# Reading a Minibinder Against an NTF2-like Protein, One Candidate at a Time

Our target is a nuclear transport factor 2 family protein from Burkholderiales, and the sequence may be only one domain of it. Everything in this talk, structures and binding outcomes alike, is computed; nothing has been measured.

Target sequence: MSTTTLTAENTRVARRFIECFNANDIAGALDLFAPDICYRLMGKPDRLPSSGPKDKAQIAEVFERMNSRLNGGLRMWVKNTIAERDQVAMEVESRGELKNGRIYNNEYHMLVTLRDGKIVDLKEYYDSFHVWDTWFRRDEPTPETSS

The binder is a minibinder of 82 residues.

Starting design: SELEEKFSNKSPWALLFDLSFFPEDNEDKDAEFEYAKFAGEKVKDKSNRIFLLRVIAEMAKENPGNDDFSELYEEYYNEFIR

Let's see how it sits in the model. Binder helix 2 carries much of the contact. F17 lies against R65, M66, R69, W135 and F136 of the target, while its neighbour D18 forms salt bridges with R65 and R69. Just before that helix, the binder's S11 hydrogen-bonds to the target's E61, and K10 sits near R65, positive beside positive. W13 covers S50, E61, V62 and R65. At the end of the helix, F21 rests on R69, L98 and W135.

The second patch comes from binder helix 4. F51 reaches D46, R47, P49 and F136 of the target, R54 pairs with D46, and N48 hydrogen-bonds to the backbone of P45. At the edge, binder residues E32 and E62 both meet the target's R138.

Each candidate changes two residues of the best design so far. Try to guess each outcome as the replacements are named.

## 1. F to H at position 17, S to N at position 47

The first candidate puts histidine in the middle of helix 2 and asparagine at the start of helix 4. Predicted affinity class: compromised, and by a wide margin.

F17 begins with a broad nonpolar contact across R65, M66, R69, W135 and F136. H17 gains hydrogen bonds to R65 and to the backbone of W135, but loses M66 and R69. N47 still touches P45 and D46, as S47 did. K10 also loses its contact with R65. A likely reason is that a smaller, more polar ring covers this patch less well, though the pair was tested together. Neither replacement is carried forward.

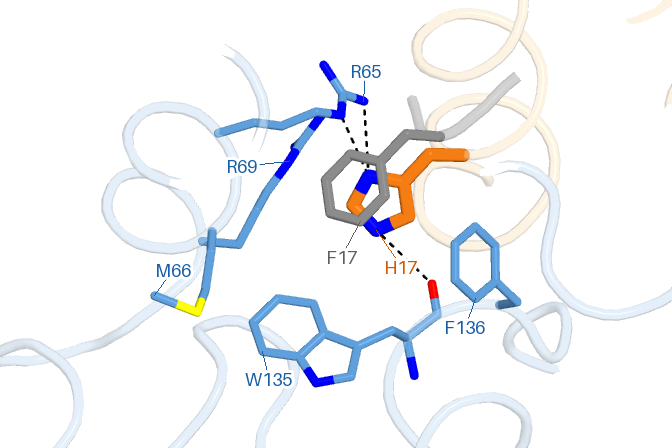
Close-up of F to H at position 17, with target residues R65, M66, R69, W135 and F136; the old side chain is gray, the new one orange and the target blue. Here and below, any dashes link polar atoms that lie close in one sampled model; only those that persist from model to model count as bonds in the text.

## 2. F to M at position 51, E to A at position 62

Both replacements fall in helix 4. In silico, this variant's affinity declines steeply relative to the best design so far.

In the starting design, F51 lies on D46, R47, P49 and F136, and E62 holds a salt bridge with the target's R138. For the new pair, the model can't settle on a placement it trusts, so there are no new contacts to read. What we can say is that alanine has no charge to offer R138, and methionine is not aromatic. Either loss could contribute, and nothing here separates them. The best design so far stays as it was.

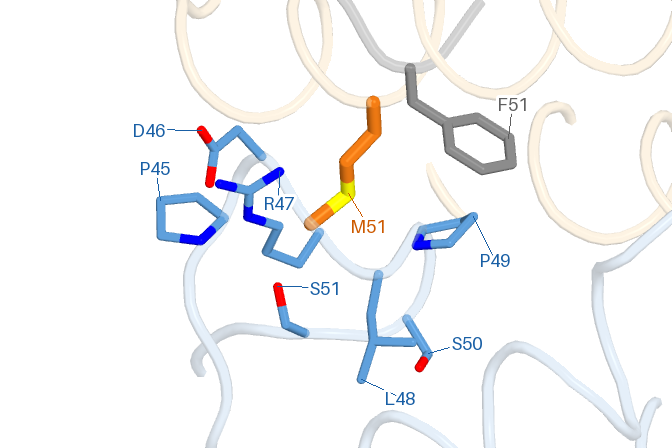
Close-up of F to M at position 51, with target residues P45, D46, R47, L48, P49, S50 and S51.

## 3. P to D at position 23, F to H at position 51

Here the loop after helix 2 gains an acid, and position 51 is changed again, this time to histidine. If these replacements are applied to the binder, predicted binding goes down, though less drastically than in the first two candidates.

P23 has only a marginal contact with the target's R138, and D23 has the same. H51 keeps R47 and P49 and gains a hydrogen bond to the backbone of P45, but gives up D46 and F136. Its neighbours suffer too: N48 loses its hydrogen bond to P45, I50 its contact with D46, and R54 its salt bridge with D46. The polar ring probably suits this spot less well than phenylalanine. Both replacements are dropped.

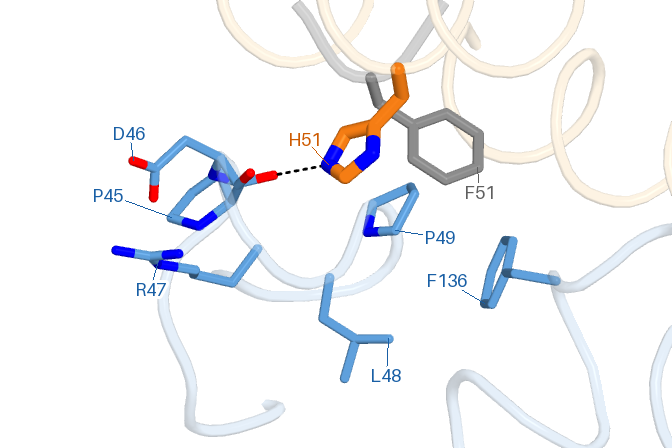
Close-up of F to H at position 51, with target residues P45, D46, R47, L48, P49 and F136.

## 4. L to I at position 3, S to G at position 47

Next come a swap in helix 1, away from the target, and the removal of a side chain at the start of helix 4. This variant's predicted affinity shows a gain.

Position 3 has no steady target contact before or after. S47 touches P45 and D46, whereas G47 leaves only a trace of that contact. Nearby, though, the binder's D45 now reaches the target's P45, and N48 reaches P49. Farther off, the backbone of S11 adds a hydrogen bond to E61. Perhaps the smaller glycine lets its neighbours approach more closely, but the two replacements arrive together, so the credit is shared. Both are kept, and this is the new best design so far.

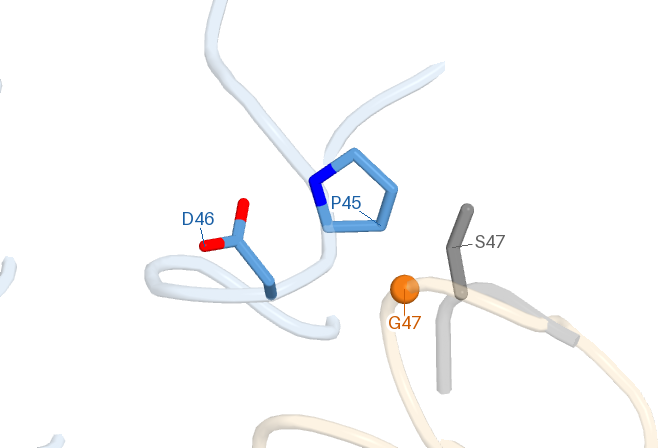
Close-up of S to G at position 47, with target residues P45 and D46.

## 5. E to Y at position 32, R to S at position 54

This candidate removes an acid from helix 3 and a base from helix 4. Relative to the best design so far, predicted binding deteriorates badly.

E32 forms a salt bridge with the target's R138. R54 has both a salt bridge with D46 and a hydrogen bond to its backbone, while also lying against R47 despite the matching charge. The model offers no trustworthy placement for Y32 or S54. The plausible reading is electrostatic: each replacement removes a charge that had an opposite partner. Which one matters more is open. Neither is kept.

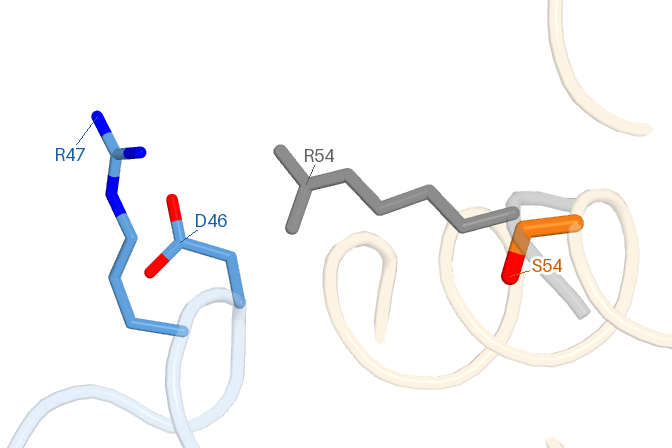
Close-up of R to S at position 54, with target residues D46 and R47.

## 6. F to Q at position 17, I to Y at position 50

Position 17 returns, now with a flexible polar side chain, alongside a larger aromatic at position 50 in helix 4. Predicted affinity class: compromised, again heavily.

Q17 hydrogen-bonds to R65 and to the backbone of W135, but of F17's five nonpolar contacts only F136 remains. Y50 still lies on D46, as I50 did. Elsewhere, D45 loses P45, F51 loses R47, and R54 loses its salt bridge with D46. As with histidine, new hydrogen bonds at position 17 don't appear to make up for lost nonpolar surface, although Y50 may share the blame. The best design so far is unchanged.

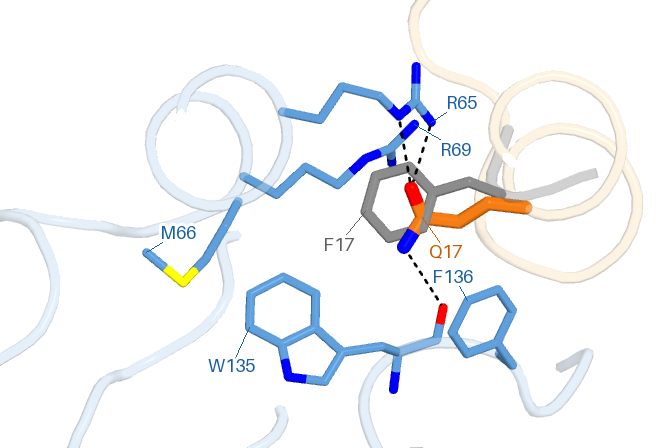
Close-up of F to Q at position 17, with target residues R65, M66, R69, W135 and F136.

## 7. S to E at position 11, D to L at position 18

One replacement adds an acid just before helix 2; the other removes one within it. In silico, the variant's affinity declines relative to the best design so far.

S11 hydrogen-bonds to the target's E61 through both side chain and backbone. E11 still touches E61, but now acid faces acid. D18 makes salt bridges with R65 and R69, while L18 has only a faint contact with R69. F17 also loses M66. Charge offers a reasonable explanation on both counts: one replacement adds a repulsion and the other removes an attraction. The pair is set aside.

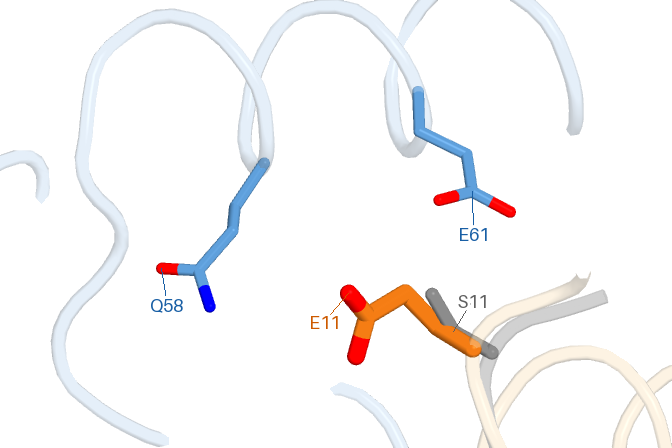
Close-up of S to E at position 11, with target residues Q58 and E61.

## 8. S to R at position 11, R to Y at position 54

Now position 11 receives a base, which might look promising beside E61, and position 54 receives tyrosine. If these replacements are applied to the binder, predicted binding goes down sharply.

S11 starts with its two hydrogen bonds to E61, and R54 with its salt bridge to D46. The model reaches no reliable placement for either new residue, so we can't tell whether R11 ever meets E61. Tyrosine's lack of a positive charge for D46 is a likely part of the problem. Neither replacement goes forward.

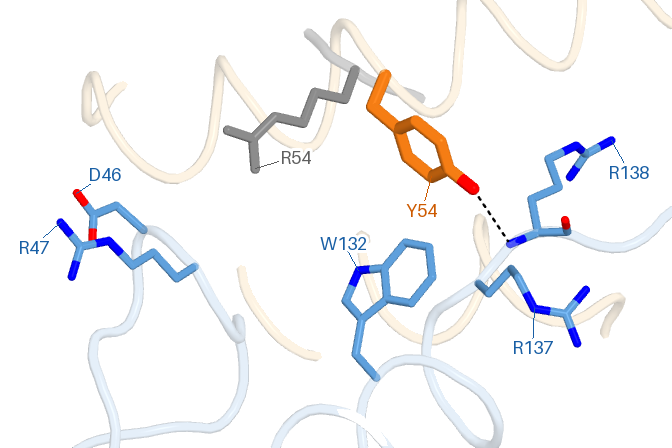
Close-up of R to Y at position 54, with target residues D46, R47, W132, R137 and R138.

## 9. D to A at position 45, G to I at position 47

Both replacements sit where the loop leads into helix 4. This variant's predicted affinity shows a large loss.

Before the change, the binder's D45 touches the target's P45, and G47 only grazes P45 and D46. Afterwards, the model gives no dependable pose for A45 or I47. A bulky side chain may crowd a place where glycine fits, but the missing pose keeps that a guess, and the loss of D45 could matter as well. G47 and D45 both stay.

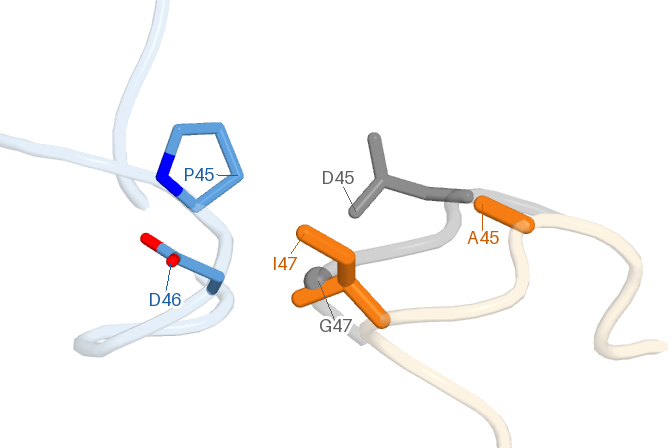
Close-up of G to I at position 47 and D to A at position 45, with target residues P45 and D46.

## 10. L to W at position 19, R to Y at position 54

Tyrosine comes back at position 54, this time with tryptophan at position 19 in helix 2. Relative to the best design so far, predicted binding deteriorates by a wide margin.

L19 contributes a hydrogen bond from its backbone to the target's R138, and R54 again supplies the charge opposite D46. No confident arrangement emerges for W19 or Y54. Tyrosine at 54 has now fared badly with two different partners, which fits a need for positive charge there without proving it. The best design so far holds.

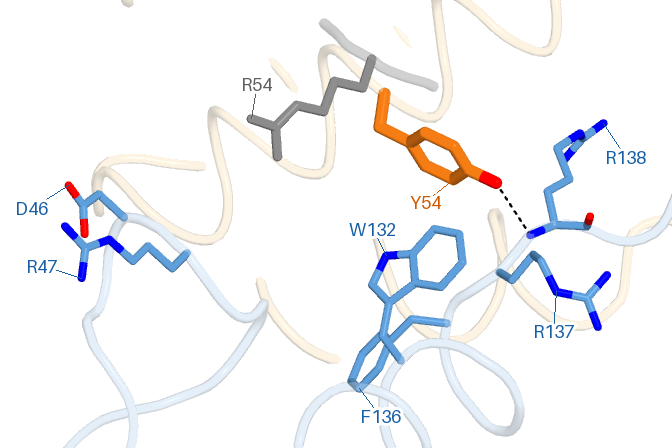
Close-up of R to Y at position 54, with target residues D46, R47, W132, F136, R137 and R138.

## 11. F to V at position 21, F to I at position 51

Two phenylalanines, one from each patch, become smaller aliphatic residues. Predicted affinity class: compromised, severely.

In the current model F21 has no steady target contact, while F51 still covers D46, R47, P49 and F136. The model can't place either new side chain with confidence. Isoleucine is nonpolar but lacks an aromatic ring, so greasiness alone may not satisfy position 51. V21 could also contribute. Both phenylalanines remain.

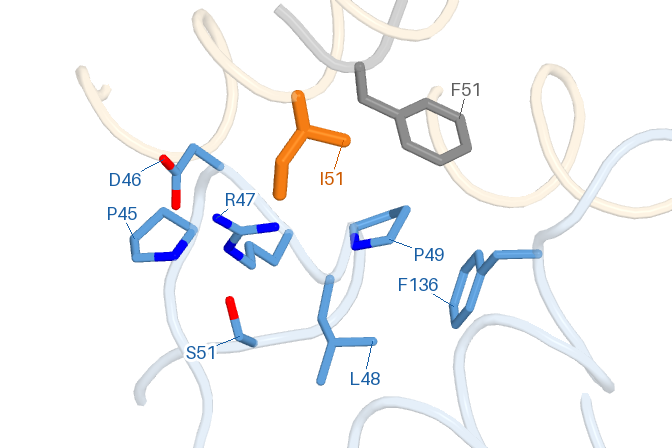
Close-up of F to I at position 51, with target residues P45, D46, R47, L48, P49, S51 and F136.

## 12. S to H at position 11, F to D at position 17

Position 17 now receives an acid, facing two arginines, and position 11 a histidine. In silico, the variant's affinity declines relative to the best design so far.

D17 does form salt bridges with R65 and R69, and it keeps contact with R65 and F136. It loses M66 and W135. H11 has little left of S11's contact with E61. A14 gains a backbone hydrogen bond to R65, while S20 loses its bond to the backbone of F136. Even well-matched charge seems a poor trade for the aromatic surface of F17, with the caveat that H11 changed too. Neither replacement is adopted.

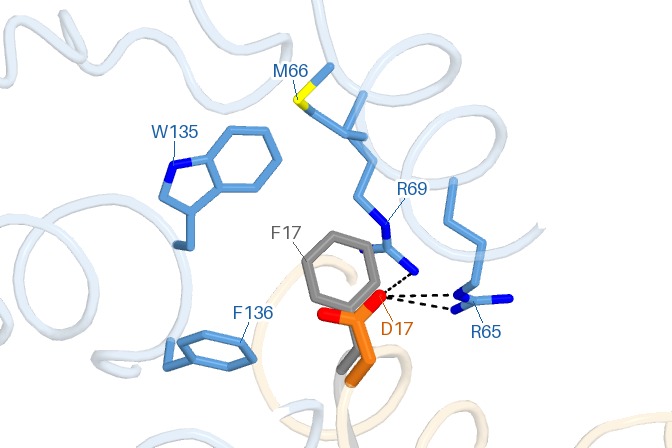
Close-up of F to D at position 17, with target residues R65, M66, R69, W135 and F136.

## 13. K to L at position 10, W to F at position 13

This candidate exchanges a base for a nonpolar residue before helix 2, and a large aromatic for a smaller one within it. If these replacements are applied to the binder, predicted binding goes up.

K10 sits against R65 with matching charge; L10 hardly meets it. F13 keeps S50, V62 and R65 but gives up P49 and E61. Farther along, F21 gains a backbone hydrogen bond to R69 and a contact with K99, and P23 reaches R69. The backbone of S11 loses its hydrogen bond to E61. Relief of the repulsion at R65 is a sensible explanation, though F13 may help too. Both replacements are kept, giving a new best design so far.

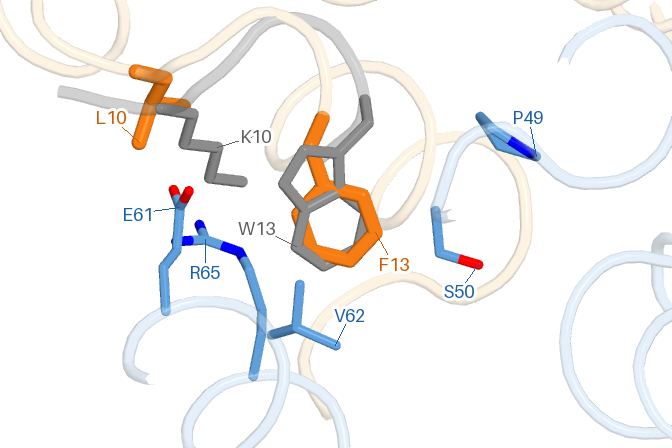
Close-up of W to F at position 13 and K to L at position 10, with target residues P49, S50, E61, V62 and R65.

## 14. F to Y at position 7, F to Y at position 51

Two phenylalanines each become tyrosine, one in helix 1 and one in helix 4. This variant's predicted affinity is at parity with the best design so far.

Position 7 has no steady target contact either way. Y51 keeps D46, R47 and P49 but loses F136. Around it, E24 gains N100, F21 loses its backbone bond to R69 and its contact with K99, and S20's hydrogen bond moves from the backbone of F136 to that of W135. Tyrosine preserves the aromatic ring, which may be why position 51 accepts it. With no gain, the best design so far keeps both phenylalanines.

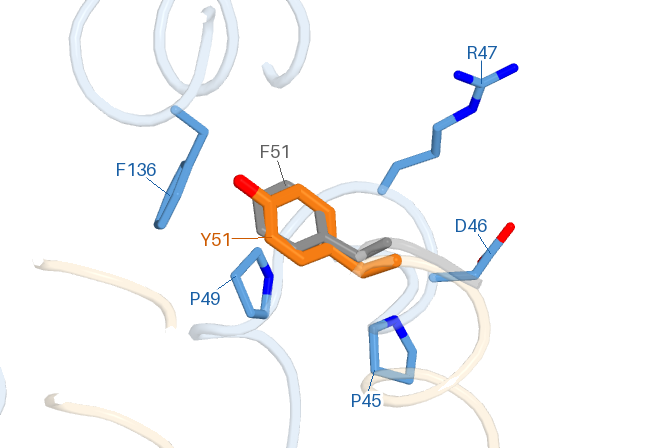
Close-up of F to Y at position 51, with target residues P45, D46, R47, P49 and F136.

## 15. N to Y at position 48, E to D at position 74

Position 48 in helix 4 changes from amide to aromatic, and position 74 in helix 5 keeps its charge but shortens. Relative to the best design so far, predicted binding deteriorates.

N48 hydrogen-bonds to the backbone of P45 and touches P49. Y48 lies against both prolines, but the hydrogen bond is gone. Position 74 has no steady target contact. F21 and E24 lose K99, and P23 loses R69. The lost hydrogen bond is a plausible cause, but the contacts don't explain the more distant changes. N48 and E74 stay.

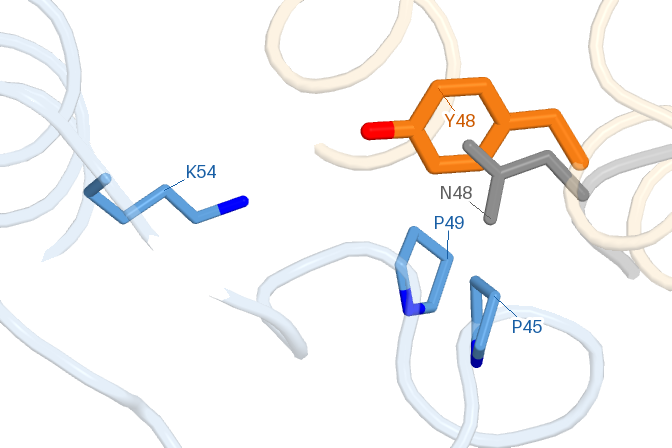
Close-up of N to Y at position 48, with target residues P45, P49 and K54.

## 16. L to K at position 10, F to N at position 21

Lysine returns at position 10, and the aromatic at position 21 becomes a small polar residue. Predicted affinity class: compromised.

K10 again places a positive charge near R65. F21 had covered R69, L98, K99, N100 and W135, with a backbone hydrogen bond to R69. N21 offers hydrogen bonds to N100 and to the backbone of W135 instead, and P23 loses R69. Renewed repulsion and lost aromatic surface are both plausible causes, and they can't be separated here. Neither replacement is carried forward.

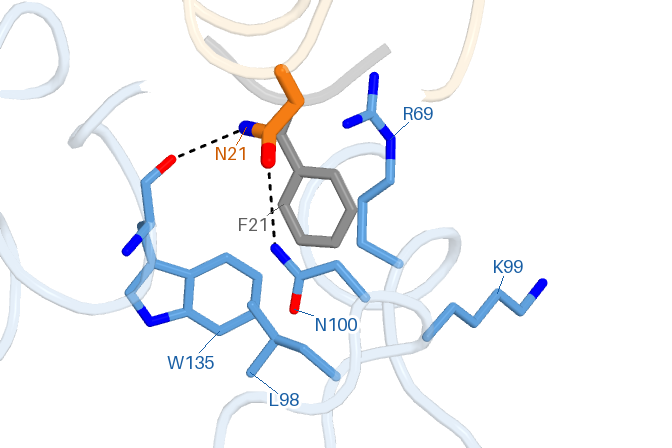
Close-up of F to N at position 21, with target residues R69, L98, K99, N100 and W135.

## The design that remains

The overall best is the design from candidate 13. It differs from the start by L to I at position 3, K to L at position 10, W to F at position 13 and S to G at position 47. Its predicted binding is far better than the starting design's, and the model is confident of its interface.

Final design: SEIEEKFSNLSPFALLFDLSFFPEDNEDKDAEFEYAKFAGEKVKDKGNRIFLLRVIAEMAKENPGNDDFSELYEEYYNEFIR

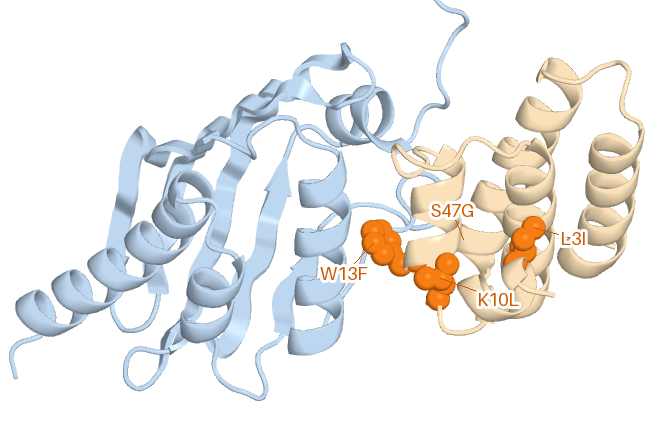
The whole final complex, with the target in pale blue, the binder in pale orange and the side chains that differ from the start as orange spheres.

## What this target wants from a binder

The predictions favor a large nonpolar aromatic at position 17, against R65, M66, R69, W135 and F136. Histidine, glutamine and aspartate all fare worse there, even with new polar contacts, though always alongside a second replacement. Position 51 also favors an aromatic: tyrosine holds level, while methionine, histidine and isoleucine lose in their pairs. F21 appears useful over R69 and W135, on thinner evidence.

Charge needs matching. The target's R65 and R69 suit an acid at position 18, R138 suits acids at 32 and 62, and D46 suits the arginine at 54. Every candidate that removes one of these does worse, but never in isolation. Near R65, the predictions favor leaving out the lysine at position 10.

Small and polar residues have their places too. Serine at position 11 suits E61 better than the glutamate, arginine or histidine tried, and asparagine at 48 suits the backbone of P45. Glycine at 47 is part of a winning pair, while isoleucine there is part of a losing one.

So the predictions favor keeping the two aromatic anchors, pairing each charge with its opposite, and avoiding bulk where helix 4 begins. They also warn against counting hydrogen bonds alone: several candidates gain them and still lose ground.